How does a small protein grip a surface that is greasy and positively charged at once? Nonpolar side chains favor burial, while lysines and arginines need water or a polar partner, and here they sit side by side. Our target is a dinitrogenase iron-molybdenum cofactor biosynthesis domain-containing protein from Lachnospiraceae. Every structure and binding outcome we discuss is computed, and nothing has been measured.

Here is the target: MSYRIAIGTIDGVEVTEHFGQGKSFQILEIDQQSDEIRLLGSIEVVHSEHCGSGHDENLIQEKIQAFLDWNVIAVIVKQIGPRSERMVTKNGIEVLVFSGKIADGLDKIKKFYKRRIF

And here is our starting binder, 87 residues long: SSPAERSERFRLDFLTRVLRKLKGVVPERVMSQGYRLLFAVLQMGGSPAAAVEFAREFAKWVSSLEPEERRKVLEAAGEALEELRRQ

This is the structural model for those sequences.
């Protein structure tokens, strides 16, 4: 069994993106048993610097839809606001807030998914 | 391993044992809630404050369940703690 995660990163080395402002995500596929990782692609999400009213919800929803289209079940970002986090998790996507090396964030995600019975 | 890492691992191992005992015994809704809490352990980390937060969130989860579900979760928790104590 494999699963897919999104990582907010501009350099592919560290988790760099805040969810609200971030527009660059790498999509990784991880084998639950072997922990083998495969880079599937990336997402560029536009309009990341909007503020104000319902426009913010549309941008959040656009990111969520991109994750759903890729069958992403978890996202790793440096920071996320409470509203965004609720909207993401309501759609069945786990949110890991993490700063540092992507490999270290992946270690946490792997620990969770090795323990989960699908 | 550090004290923080051991503390986090204990809570991961505890809840993992609980959820494995509950699989097929409680509705999938309860299993999903349990996995959300397991994921939250990773967010909380291994600080002393994280241990207190986990205890609070676990109690909230148990309190939210139907009486039969709550009984099964508490029984599984007791068994998991006894198993971990022996190690």

The binder's first helix lies against the target's Lys108 and Arg115. Its second helix meets the helical residues Ile109 and Phe112, the strand from Glu94 to Val97, and the loop residues Arg116 and Ile117. Each trial mutates the best design so far, which we call the reference.

## Trial 1: V25I

V25I in the binder is expected to leave affinity for the target intact. This loop position makes no steady contact as valine or isoleucine, so the extra carbon presumably has little to act on. We keep the starting design.

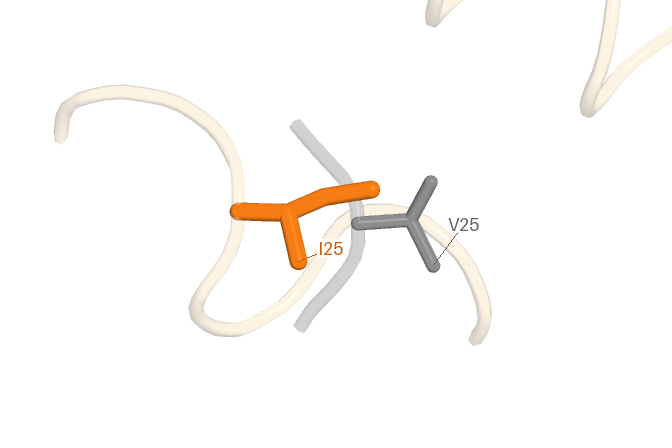
V25I, with the old side chain in gray and the new in orange; target residues, blue in these close-ups, are too distant to be drawn here. Only one of the repeated predictions is pictured each time, with dashes for its possible hydrogen bonds; only those that persist from model to model count as bonds in the text.

## Trial 2: R36H and E53R

The variant with R36H and E53R, set against the reference, is predicted to be a stronger binder. Arg36, in the second helix, had no steady partner, whereas histidine rests against the target's Thr89 and Glu94 and hydrogen-bonds to the latter. Position 53, in the third helix, makes no steady contact either way. Elsewhere, the binder's Glu8 loses its salt bridge to Lys108, and Gln43 stops nestling against Val97.

Histidine's compact, polar ring is the tempting explanation, but we cannot separate the two mutations. Both go into the new reference.

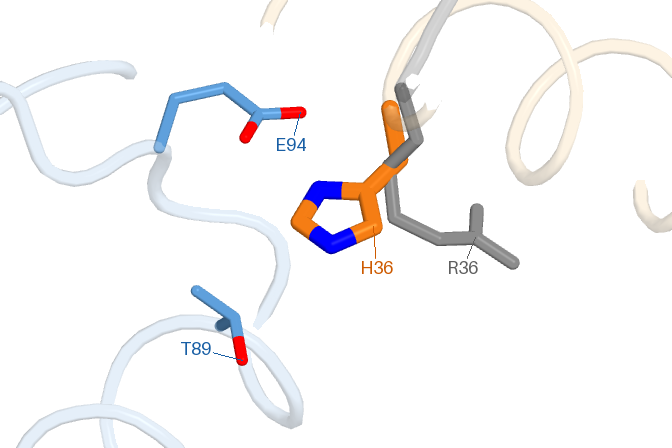
R36H beside the target's Thr89 and Glu94.

## Trial 3: T16I and R20E

With T16I and R20E, the interface is predicted to bind far worse. In the first helix, Thr16 leaned on the target's Arg115 and hydrogen-bonded to it, while Arg20 lay against Ile117. The variant cannot be placed reliably on the target. Isoleucine lacks the hydroxyl, and glutamate is shorter than arginine and opposite in charge; either could matter. We keep neither.

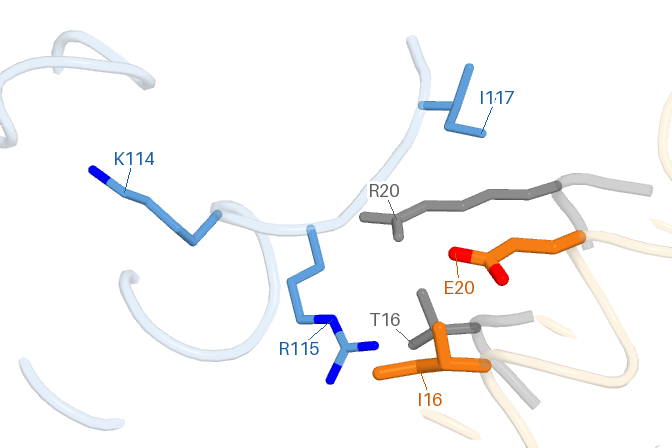
T16I and R20E near the target's Lys114, Arg115 and Ile117.

## Trial 4: L12Q

As a result of L12Q, much predicted affinity is lost. Leu12, in the first helix, rested against the target's Arg115 and made a backbone hydrogen bond to it. Glutamine only grazes that arginine, and the binder's Thr16 also loses its close fit there. Arginine has a hydrocarbon stem, which leucine may cover better than a polar amide can. Leucine stays.

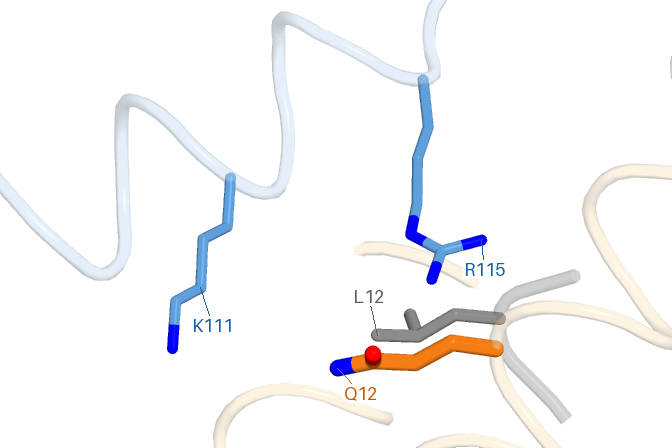
L12Q with the target's Lys111 and Arg115.

## Trial 5: Y35N

Here's the takeaway for Y35N: predicted binding deteriorates sharply. Like Tyr35, asparagine in the second helix touches the target's Arg116 and hydrogen-bonds to the backbone of Ile117. But the binder's Leu12 and Thr16 lose their hydrogen bonds to Arg115, and Thr16 its close fit, while Leu19 and Lys23 pick up contacts at the target's tail. Perhaps the large ring holds the binder in register. We retain tyrosine.

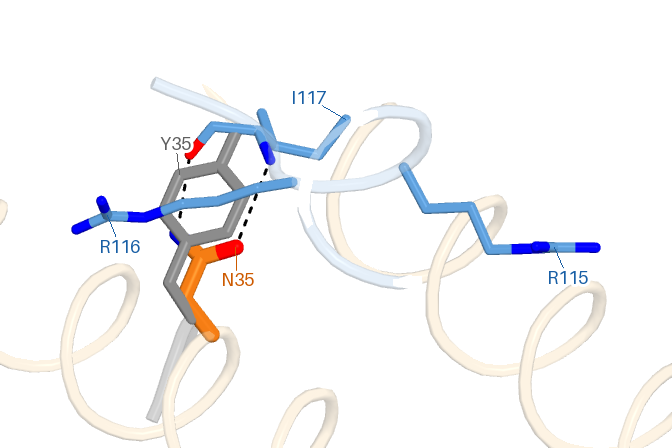
Y35N alongside the target's Arg115, Arg116 and Ile117.

## Trial 6: Q43W

Q43W is expected to lower affinity greatly. Gln43, in the second helix, lay against the target's Leu96 and hydrogen-bonded to the backbone of Val97. With tryptophan, no trustworthy binding arrangement emerges. A slim amide suits exposed strand backbone, and a bulky double ring may not fit there. The reference stands.

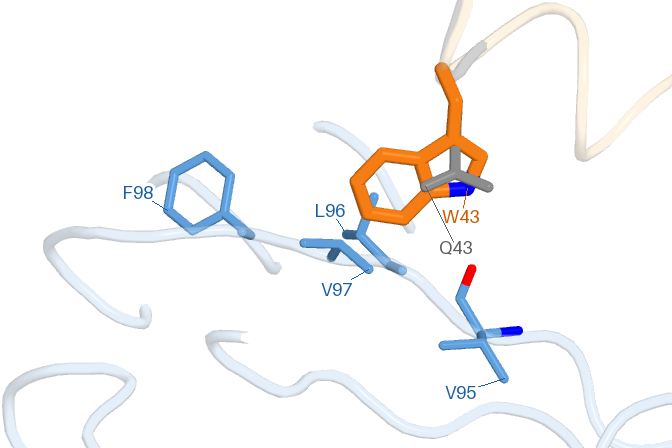
Q43W, laid onto the earlier design's pose, with the target's Val95, Leu96, Val97 and Phe98.

## Trial 7: L12E

The L12E variant is a weaker binder than the reference in the prediction. Glutamate keeps the backbone hydrogen bond to the target's Arg115 and forms salt bridges with Lys111 and Arg115. However, leucine's nonpolar contact goes, as does the hydrogen bond from the binder's Gln43 to Val97. Charge pairing seems to soften the loss seen with glutamine without replacing leucine's fit, so we pass on it.

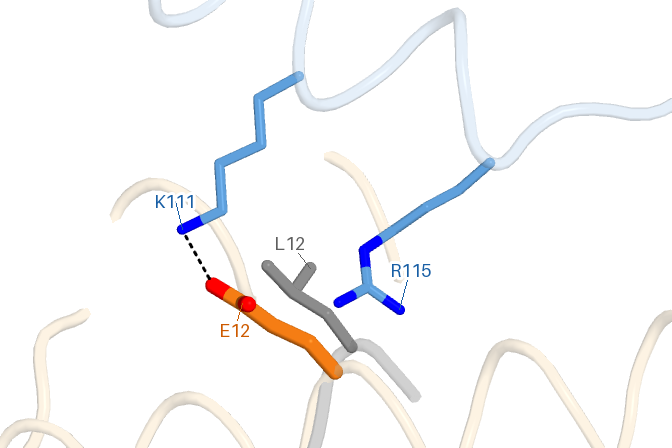
L12E near the target's Lys111 and Arg115.

## Trial 8: R20F

For R20F, the modelled interface binds worse. Phenylalanine sits against the target's Ile117 just as arginine did, so the contacts don't explain the drop. We stay with arginine.

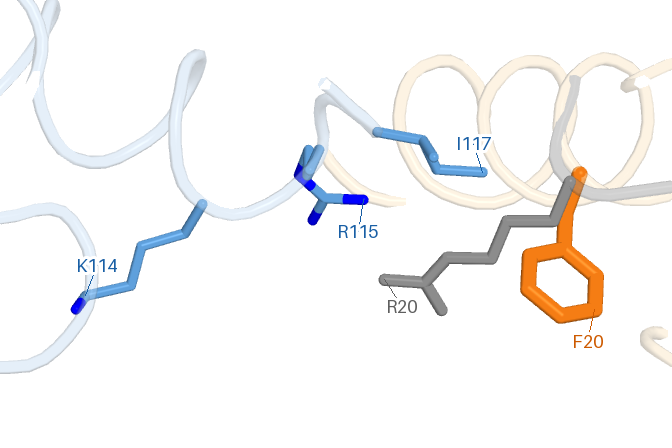
R20F with the target's Lys114, Arg115 and Ile117.

## Trial 9: K23Y

With K23Y, a great deal of computed affinity is lost. Lys23, in a binder loop, only brushed the target's Ile117 and Phe118. The variant docks differently, with tyrosine against the target's Ile10, Asp11, Gly12 and Gln26. The ring may favor a competing patch, and we leave this mutation behind.

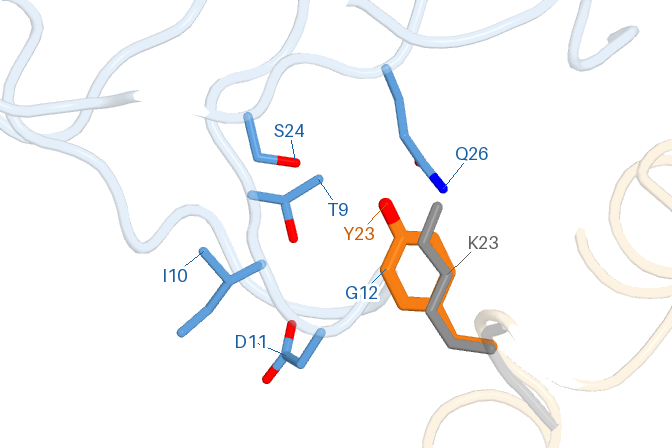
K23Y, with the old binder laid onto the new pose, near the target's Thr9, Ile10, Asp11, Gly12, Ser24 and Gln26.

## Trial 10: L12K

The takeaway for L12K is that predicted binding deteriorates badly. Lysine preserves both leucine's contact with the target's Arg115 and the backbone hydrogen bond, so contacts alone don't account for this. A plausible cost is positive charge beside the target's Lys111 and Arg115, which would also fit glutamate's milder penalty. Leucine remains.

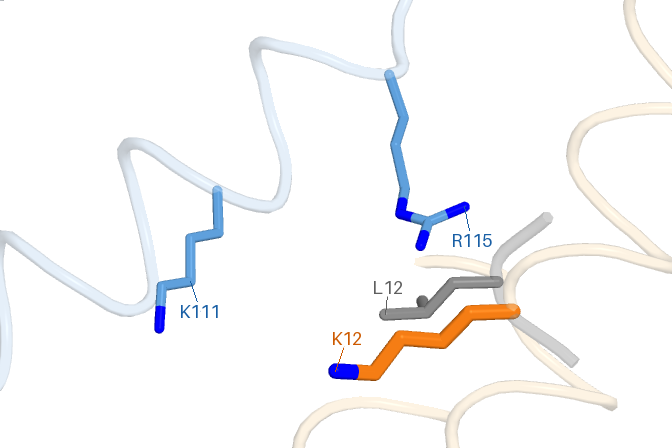
L12K beside the target's Lys111 and Arg115.

## Trial 11: L12W and R20M

L12W and R20M together are expected to lower affinity steeply. The old side chains lay against the target's Arg115 and Ile117, respectively; now the binder's placement is uncertain. Tryptophan may be too large, and methionine gives up arginine's polar tip, but we cannot apportion the blame. Neither is carried forward.

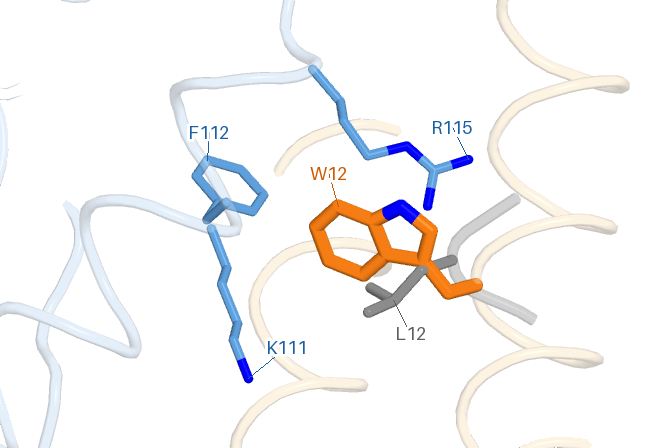
L12W with the target's Lys111, Phe112 and Arg115.

## Trial 12: Y35L

The Y35L variant is modelled as a much weaker binder. Tyrosine touched the target's Arg116 and hydrogen-bonded to Ile117's backbone, whereas the leucine variant finds no convincing fit. Taken with asparagine, this suggests that the position needs tyrosine's combination of ring, reach and hydroxyl. We keep it.

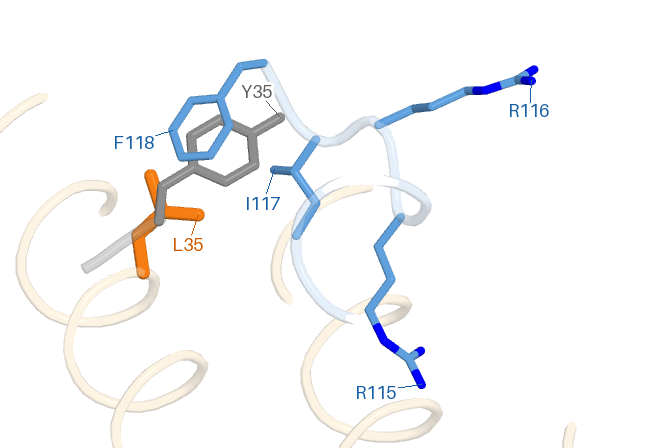
Y35L near the target's Arg115, Arg116, Ile117 and Phe118.

## Trial 13: D13F and L38W

For D13F with L38W, the interface is predicted to bind far worse. Asp13, in the first helix, formed a salt bridge with the target's Arg115, and Leu38, in the second, rested on Phe112. The variant has no dependable docking. Lost charge pairing, crowding or both could be responsible, and the reference is unchanged.

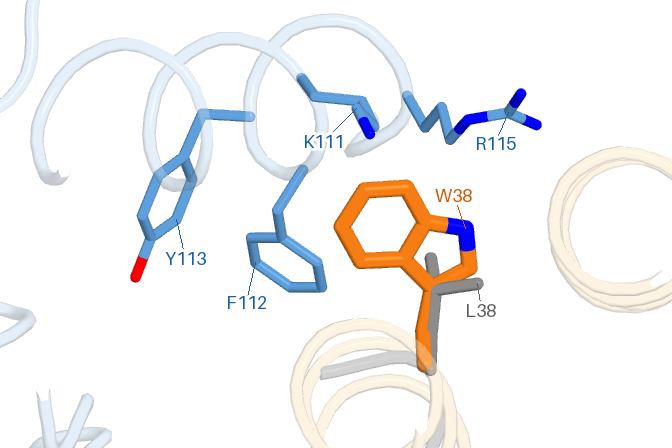
L38W, laid onto the earlier design's pose, with the target's Lys111, Phe112, Tyr113 and Arg115.

## Trial 14: R9N

As a result of R9N, predicted affinity is gained. Arg9, in the first helix, only skimmed the target's like-charged Arg115, while asparagine hydrogen-bonds to Lys111. The binder's Glu8 regains its salt bridge to Lys108, Leu42 makes a backbone hydrogen bond to that lysine, and Gln43 shifts from Leu96 toward Val97. Leu12 and Thr16 give up their hydrogen bonds to Arg115.

A neutral hydrogen-bond acceptor probably suits this positive patch better than another cation. This becomes our reference.

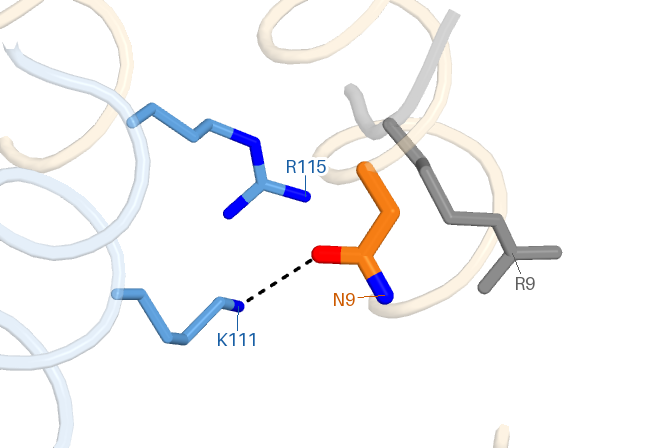
R9N with the target's Lys111 and Arg115.

## Trial 15: L38G

Here's the takeaway for L38G: predicted binding improves. Leucine rested on the target's Phe112, which glycine hardly reaches. Yet the binder's Phe39 now meets Tyr113, Leu42 meets Ile109, and Arg20 hydrogen-bonds to Arg115's backbone. Glycine usually destabilizes a helix, but removing bulk here may let the neighbors settle closer. We adopt it as the reference.

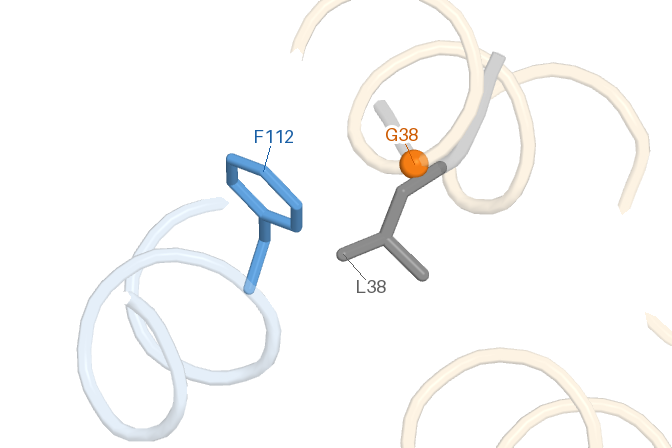
L38G opposite the target's Phe112.

## Trial 16: E8Q

E8Q is expected to lower affinity substantially. In the current reference, Glu8 in the first helix forms a salt bridge with the target's Lys111. Glutamine makes only glancing contact, and the binder also loses Asn9's hydrogen bond to Lys111 and Gln43's fit against Val97. Since the side chains are similar in size, charge is the likely difference. Glutamate stays.

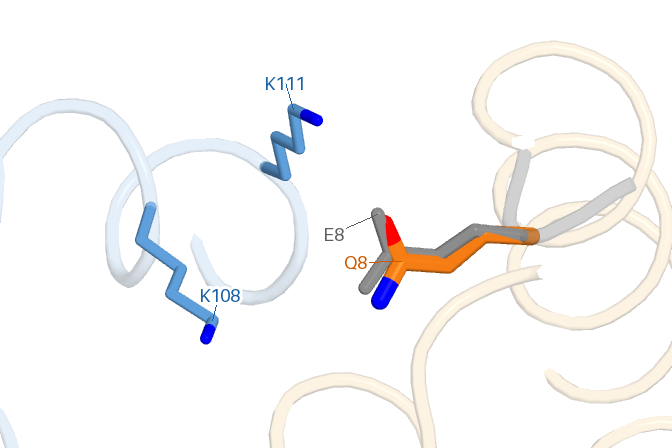
E8Q near the target's Lys108 and Lys111.

## What this target asks for

Our best design comes from trial 15 and carries R9N, R36H, L38G and E53R. It is predicted to bind far better than the start, with a confidently modelled interface.

Here is its sequence: SSPAERSENFRLDFLTRVLRKLKGVVPERVMSQGYHLGFAVLQMGGSPAAAVRFAREFAKWVSSLEPEERRKVLEAAGEALEELRRQ

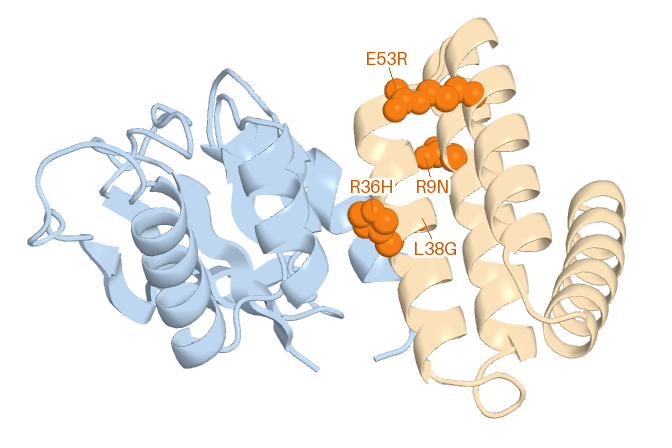
The final complex, with the target in pale blue, the binder in pale orange and side chains that differ from the start as orange spheres.

Along the binder's first helix, the predictions favor an acid at position 8 and a neutral amide at 9, both facing the target's Lys111. They favor leucine at 12, against Lys111 and Arg115, and arginine at 20, by Ile117. Asp13 and Thr16 also engage Arg115, although neither was mutated alone.

On the second helix, the binder's Phe39 and Leu42, never mutated, supply the nonpolar core against the target's Ile109 and Phe112, with Phe39 also reaching the strand. Around them, the predictions favor tyrosine at 35 and glutamine at 43 for hydrogen bonds to the target's backbone, and minimal bulk at 38. His36 suits the target's Glu94, though its benefit was never isolated.

They argue against positive charge at binder positions 9 and 12, against trading Leu12 for a polar side chain, and against aromatic rings at 20, 23 and 43.